# Editing a minibinder against Sulfurimonas spermidine synthase

The starting design was a helical, 66-residue minibinder aimed at spermidine synthase from Sulfurimonas. Every structure and outcome here was computed from models of the two proteins together, and none was measured.

Target sequence: MKDFRYNEMMVHVPLCTHKEPNNVLIISSDAAPLVAEVQKHIDDISCDVISADANALREVEDNKYDVVISELEHDAAVLAHISRVLNEEGLVVLPVSPLKNVDENSTTFSILGKYAKIVMPFRSGGCTTAVLASKEYHPTADIILNRADLLDSLEYYNSDIHPASFAMGNDVRKNYKGIIKN

Starting binder: GAYFAARKRILLERIDRIVARGGSSPKNLRTLAKIRVKVENASEEYLSPKTFMLFQEKLSEIAAAQ

Predicted starting complex, target first:
């Protein structure tokens, strides 16, 4: 289920976190709204699209992408392949279950933590939740404010909601102690 | 108002000067083309003094790379 808030957050959070997001991969059966958000950036970004299919992902070359935006249903193998196609400074965003679903999310975050030094869930708009896993760049400490502030025609994302979307109450944070990686 | 039209004109003329000077990479030429379209179509609300400064900073970065 996708709306403008989800589409904007899933694209602009990672693209305003990575220092130089030149090569983007979108893994989706309905990529057009996500591609449209990527195209709003003034920087020249190469955006590849593959279907939401684990076989398609297996064929993607190693160490190619700065940013992966994935809507492919994930298990340990899919997450390993996403890490493989990311370069050494790469980051991924993907949807996850509501944060109250601690066991399911903890499995996902722990697997991502094998490959990334930063694993941080965020509210991806409306009632949806996503996770950002990054090998280098931190989504609140490294936000590129000028890039975010130059975006036009957005209905939800801005440089204020971006860091706020990572805020978490202590009642939720305690459930992920030692699993989320700030 | 008149200041909006001046901000737009200043940016468009600067883009033209950067392109005319030469030495821009293909990637930077594509970025300059996107900036031109965005400035040409900018509303007064979008092309505020703040956004004007951000575009000027971006153009300075591109010009310095040449």

The binder lay across two stretches of the target. From its second helix, Lys27 hydrogen-bonded to target Asn22 and the Asp44 backbone, and Arg30 formed a salt bridge with target Asp44. Binder Lys34, Ile35, Lys38 and Lys58 surrounded target Ile42, with Lys58 also pairing with target Asp43.

At the other stretch, the binder's loop residue Tyr46 reached target Leu150 and Asp152. From the third helix, Leu54 and Phe55 rested against target Leu150, and Lys50 paired with target Asp149. Each round edited the best design so far, called the reference.

## Round 1

The variant with tyrosine in place of Ile35, glutamine in place of Tyr46 and arginine in place of Phe55 showed far poorer predicted binding. It could not be placed reliably on the target. The old side chains had met target Ile42, Leu150 and Asp152, so added bulk, lost aromatic surface or a charge beside leucine could each have been responsible. The starting design remained the reference.

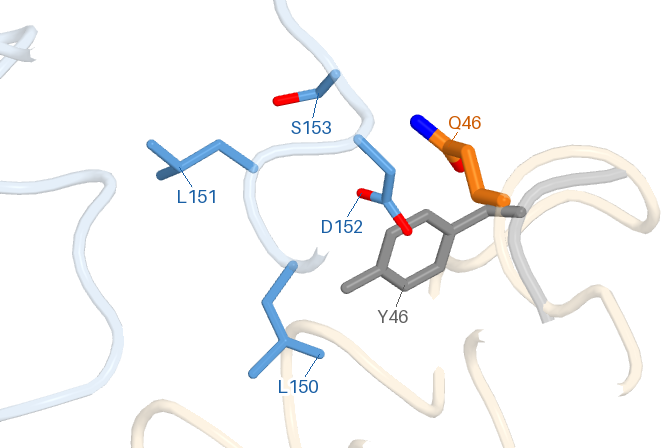
Glutamine in place of Tyr46 near target Leu150, Leu151, Asp152 and Ser153, with the old side chain gray, the new one orange and target residues blue. Throughout, dashed lines are the polar contacts of just the one model drawn; the discussion ignores those that don't recur across predictions.

## Round 2

With isoleucine in place of Lys58, the binder was predicted to hold the target more loosely. The third-helix lysine had laid its carbon chain against target Ile42 and its charged tip by Asp43. Isoleucine lost the salt bridge and only grazed target Ile42 and Leu150, suggesting that this position needed reach and charge. The edit was dropped.

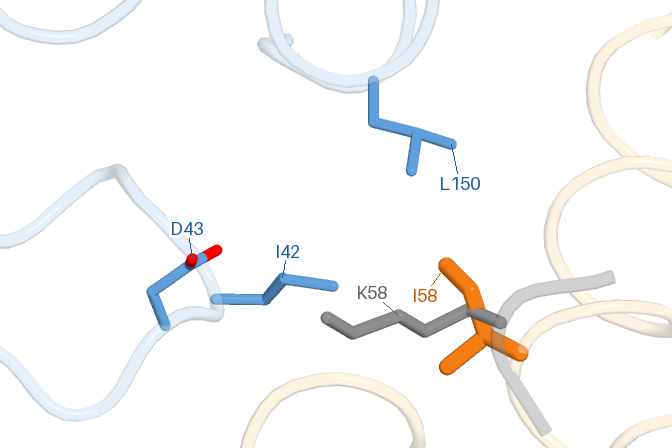
Isoleucine in place of Lys58, with target Ile42, Asp43 and Leu150.

## Round 3

Arginine in place of Lys38 raised predicted binding over the reference. On the second helix, lysine had simply leaned on target Ile42. Arginine hydrogen-bonded to the backbones of target Lys40 and Leu150 and lay against Asp152. Its broad guanidinium group can donate hydrogen bonds in several directions, which probably let it tie the two target stretches together. This variant became the reference.

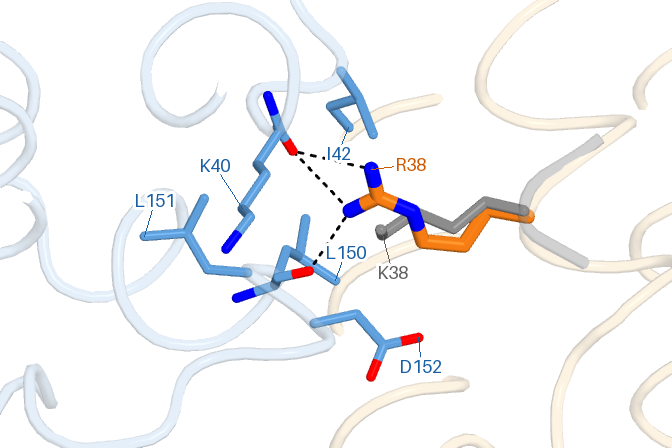
Arginine in place of Lys38, with target Lys40, Ile42, Leu150, Leu151 and Asp152.

## Round 4

The variant with glycine in place of Lys34 and lysine in place of Glu57 showed much poorer predicted binding. Lys34 had hydrogen-bonded to the target's His41 backbone and covered part of Ile42, whereas glycine kept no lasting contact and may have loosened the helix. On the third helix, Glu57 had hydrogen-bonded to target Asn146, which the new lysine hardly reached. Either loss could have mattered, and both edits were discarded.

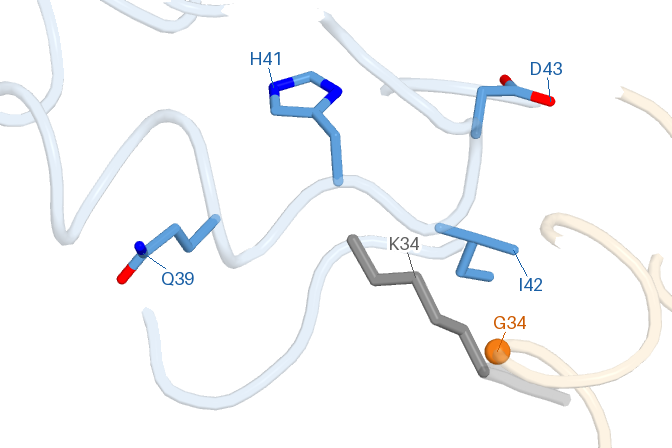
Glycine in place of Lys34, with target Gln39, His41, Ile42 and Asp43.

## Round 5

Given glutamate in place of Tyr3 and leucine in place of Phe55, the binder was expected to bind more tightly. Position 3, on the first helix, had no persistent target contact either way. Leu55 kept the contact with target Leu150, and binder Lys34 gained a hydrogen bond to the target's Asp43 backbone. The smaller hydrophobic residue may have let the helices settle closer, though neither edit was tested alone. Both entered the reference.

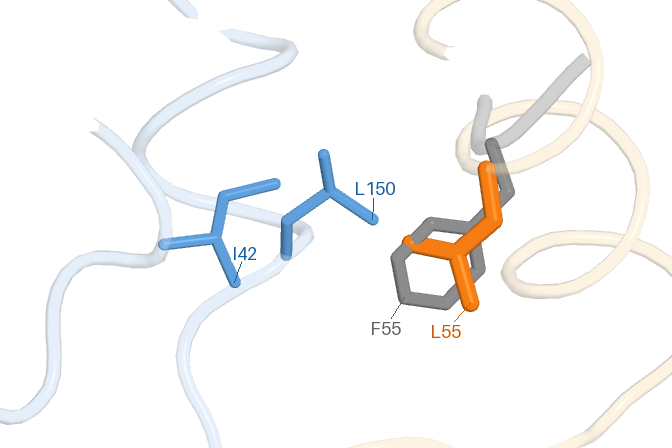
Leucine in place of Phe55, with target Ile42 and Leu150.

## Round 6

Asparagine in place of Arg30, with leucine in place of Tyr46, sent predicted binding far below the reference. Asn30 still touched target Asp44, but a neutral hydrogen bond replaced the salt bridge. Leu46 lost tyrosine's hydrogen bond and packing at target Leu150 and only brushed Asp152. Binder Arg38 gained a salt bridge with target Asp152 but let go of the Lys40 backbone. That exchange apparently did not cover the losses, and the reference stood.

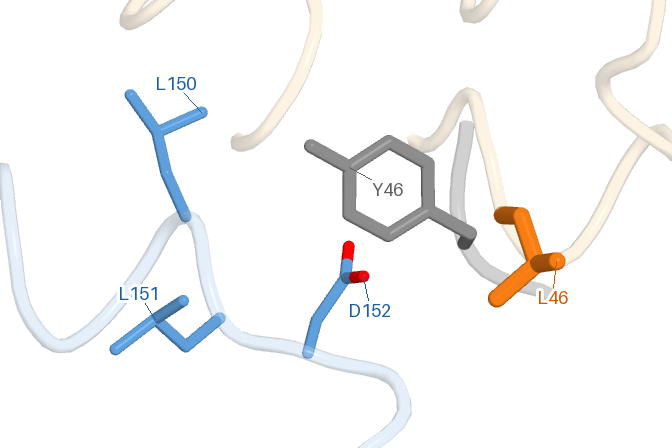
Leucine in place of Tyr46, with target Leu150, Leu151 and Asp152.

## Round 7

The variant with leucine in place of Thr31 showed far poorer predicted binding. In the reference, this second-helix threonine had hydrogen-bonded to the target's Asp44 backbone. Leucine met target Ile42 instead, while binder Lys27 and Arg30 lost their packing against Asp44 and binder Lys58 lost its packing against Ile42. The larger side chain probably crowded a close-fitting spot and displaced its neighbours. It was not kept.

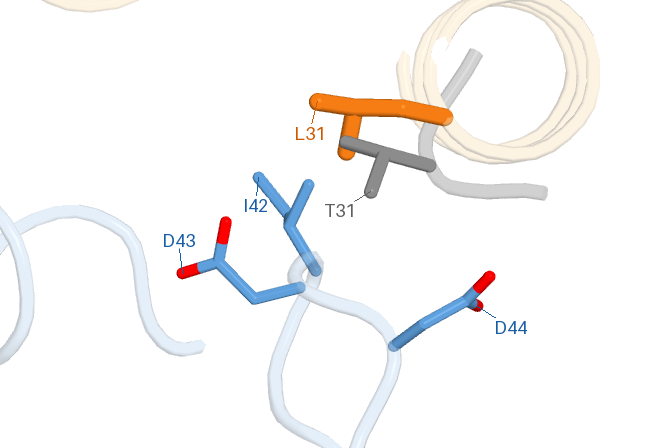
Leucine in place of Thr31, with target Ile42, Asp43 and Asp44.

## Round 8

With aspartate in place of Lys27, lysine in place of Arg30 and histidine in place of Leu55, the binder was predicted to bind far more loosely. No dependable arrangement of the complex emerged. Lys27 and Arg30 had both met target Asp44, which an aspartate would be expected to repel, and histidine offered a more polar partner for target Leu150. The effects could not be separated, and none of the edits was retained.

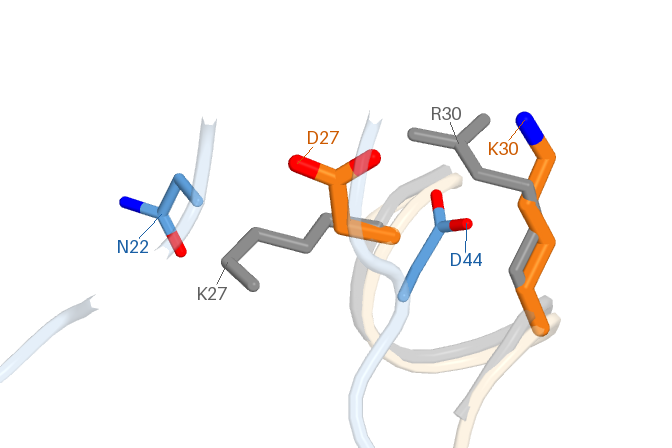
Aspartate in place of Lys27 and lysine in place of Arg30, with target Asn22 and Asp44.

## Round 9

Histidine in place of Leu54, with arginine in place of Leu55, lowered predicted binding sharply. The variant's position on the target was uncertain. Both leucines had covered target Leu150, and Leu54 had also touched Asn146. Polar replacements plausibly spoiled this hydrophobic patch, consistent with rounds 1 and 8, although position 55 never changed alone. The reference was unchanged.

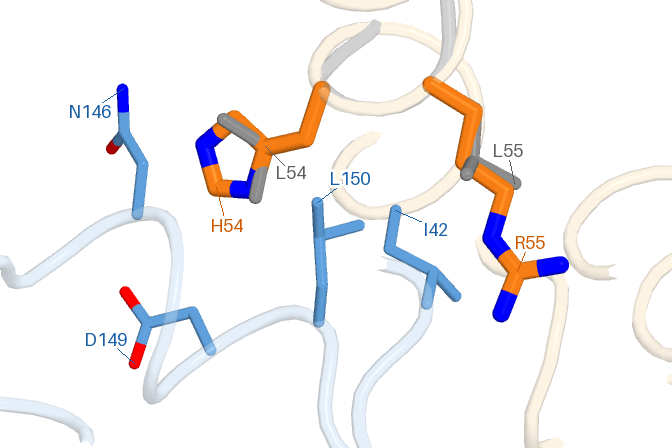
Histidine in place of Leu54 and arginine in place of Leu55, laid onto the earlier design's pose, with target Ile42, Asn146, Asp149 and Leu150.

## Round 10

The variant with lysine in place of Arg38 and threonine in place of Tyr46 showed much poorer predicted binding. Lys38 kept the hydrogen bond to target Leu150 and paired with Asp152, but no longer reached the Lys40 backbone. The short threonine lost target Leu150 and scarcely met Asp152. Round 3 had already favored arginine, so both edits may have contributed. Neither went forward.

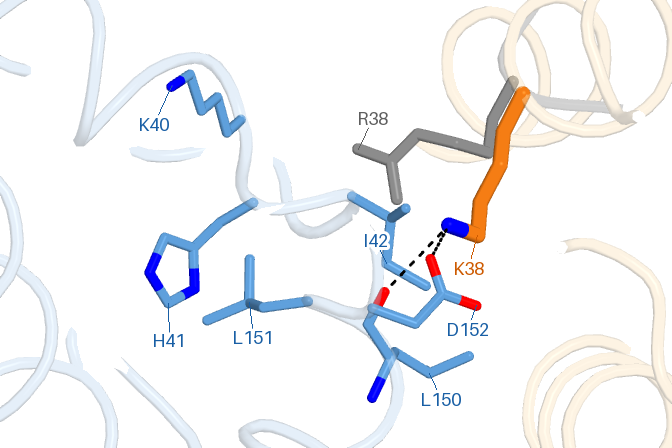
Lysine in place of Arg38, with target Lys40, His41, Ile42, Leu150, Leu151 and Asp152.

## Round 11

With glutamate in place of Ala5, the binder was predicted to bind about as well as the reference. Neither side chain made a sustained target contact from this first-helix position, which likely explained why the added charge mattered little. Alanine stayed.

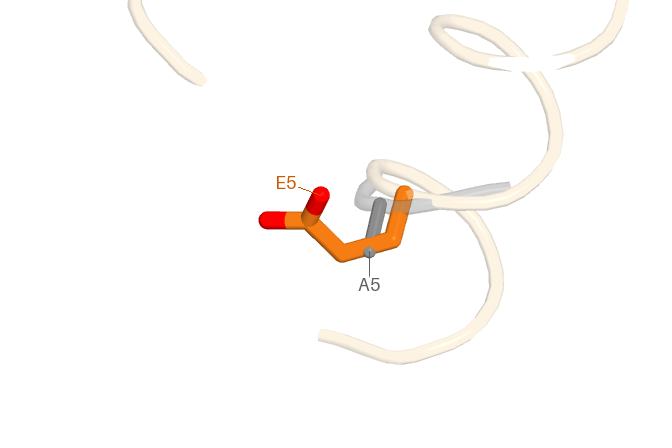
Glutamate in place of Ala5, with no target residue close enough to be drawn.

## Round 12

Serine in place of Gly1, valine in place of Ser24 and arginine in place of Lys50 together lifted predicted binding above the reference. Loop positions 1 and 24 had no stable target contact before or after. Arg50 formed a salt bridge with target Asp149, just as lysine had. The contacts did not explain the gain, and no single edit could be credited. All three were carried forward.

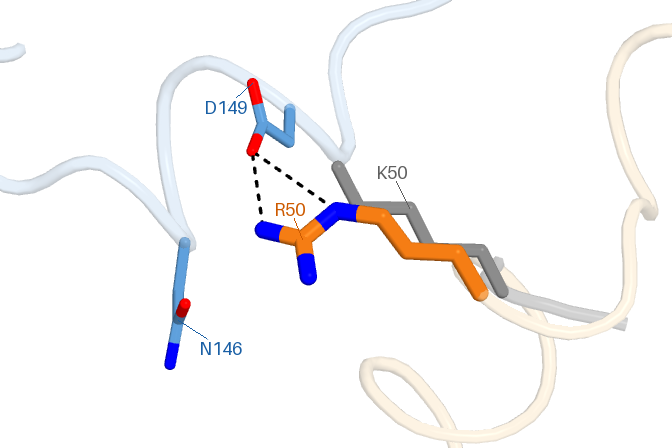
Arginine in place of Lys50, with target Asn146 and Asp149.

## Round 13

The variant with asparagine in place of Arg30 and lysine in place of Arg38 showed poorer predicted binding. Asn30 again traded the salt bridge with target Asp44 for a hydrogen bond. Lys38 fell back onto target Ile42, giving up the links to Lys40 and Leu150. The decline was milder than in rounds 6 and 10, where each of these edits had accompanied the removal of binder Tyr46, indirectly suggesting that the tyrosine mattered. Both arginines were retained.

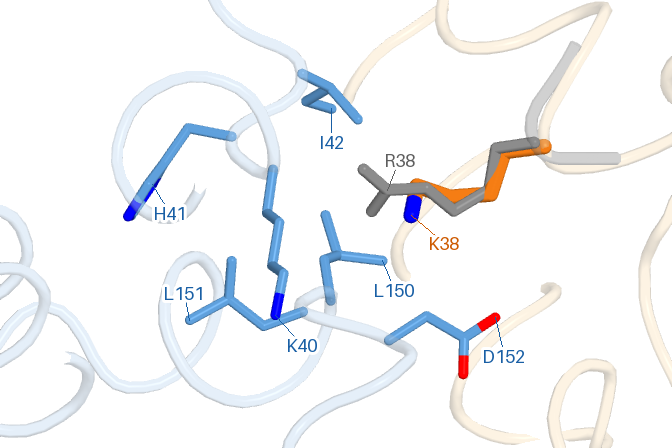
Lysine in place of Arg38, with target Lys40, His41, Ile42, Leu150, Leu151 and Asp152.

## Round 14

With valine in place of Thr31, the binder was expected to hold the target much as the reference did. Valine gave up the hydrogen bond to the target's Asp44 backbone and nestled against Asp43, while binder Lys34 lost a hydrogen bond to the target's Gln39 backbone. Valine is close to threonine in shape, so leucine's penalty in round 7 probably came from bulk more than from the missing hydroxyl. Threonine stayed.

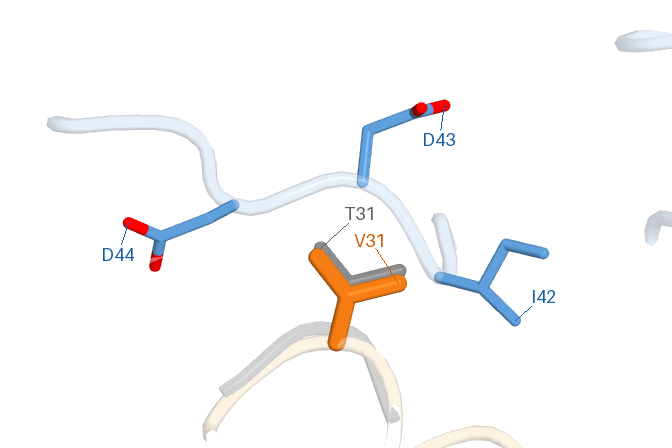
Valine in place of Thr31, with target Ile42, Asp43 and Asp44.

## Round 15

Leucine in place of Ile35, with lysine in place of Arg50, brought predicted binding down against the reference. The differently branched leucine made only glancing contact with target Ile42, and binder Arg38 lost its packing against target Asp152. Lys50 preserved the salt bridge with target Asp149. The contacts pointed toward position 35, but this round also undid part of round 12, leaving the cause unresolved. Neither edit was kept.

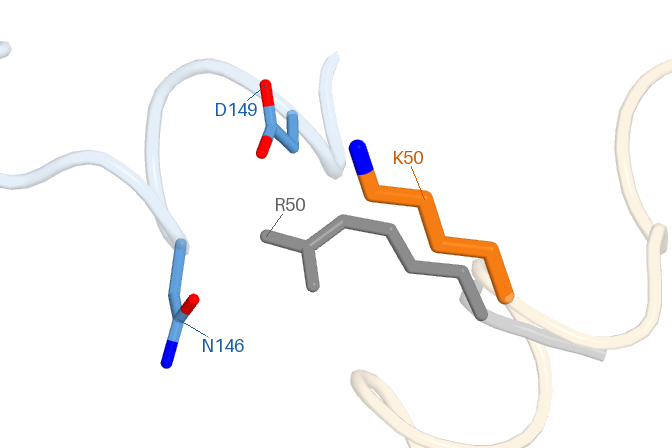
Lysine in place of Arg50, with target Asn146 and Asp149.

## The final design

The round 12 design was the best overall, with a confidently modelled interface and far better predicted binding than the start. It carried the new residues Ser1, Glu3, Val24, Arg38, Arg50 and Leu55.

Final binder: SAEFAARKRILLERIDRIVARGGVSPKNLRTLAKIRVRVENASEEYLSPRTFMLLQEKLSEIAAAQ

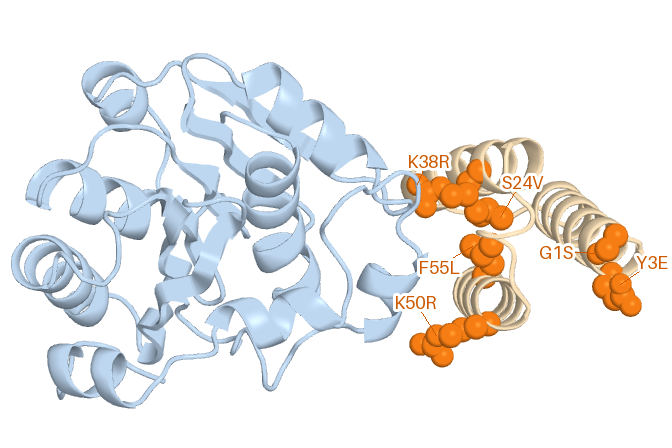
The final complex, with the target pale blue, the binder pale orange and the side chains that differ from the start as orange spheres.

## What the target wanted

The predictions favored positive side chains facing the target's aspartates: binder Lys27 and Arg30 at Asp44, Lys58 at Asp43, and Arg50 at Asp149. They also favored long hydrogen-bond donors for exposed target backbone, with binder Lys34 along Gln39, His41 and Asp43, and Arg38 spanning Lys40 and Leu150. Within that polar framework, the preferred designs set binder Ile35 against target Ile42, and Leu54, Leu55 and Tyr46 around target Leu150. Binder position 31 suited a small, branched residue, either threonine or valine.

The clearest things to avoid, each tested alone, were leucine at binder position 31, isoleucine at 58 and lysine instead of arginine at 38. On the weaker evidence of combined edits, the predictions also disfavored shortening binder Tyr46, removing the positive charges at 27, 30 or 34, replacing Ile35, and putting polar or charged residues at 54 and 55.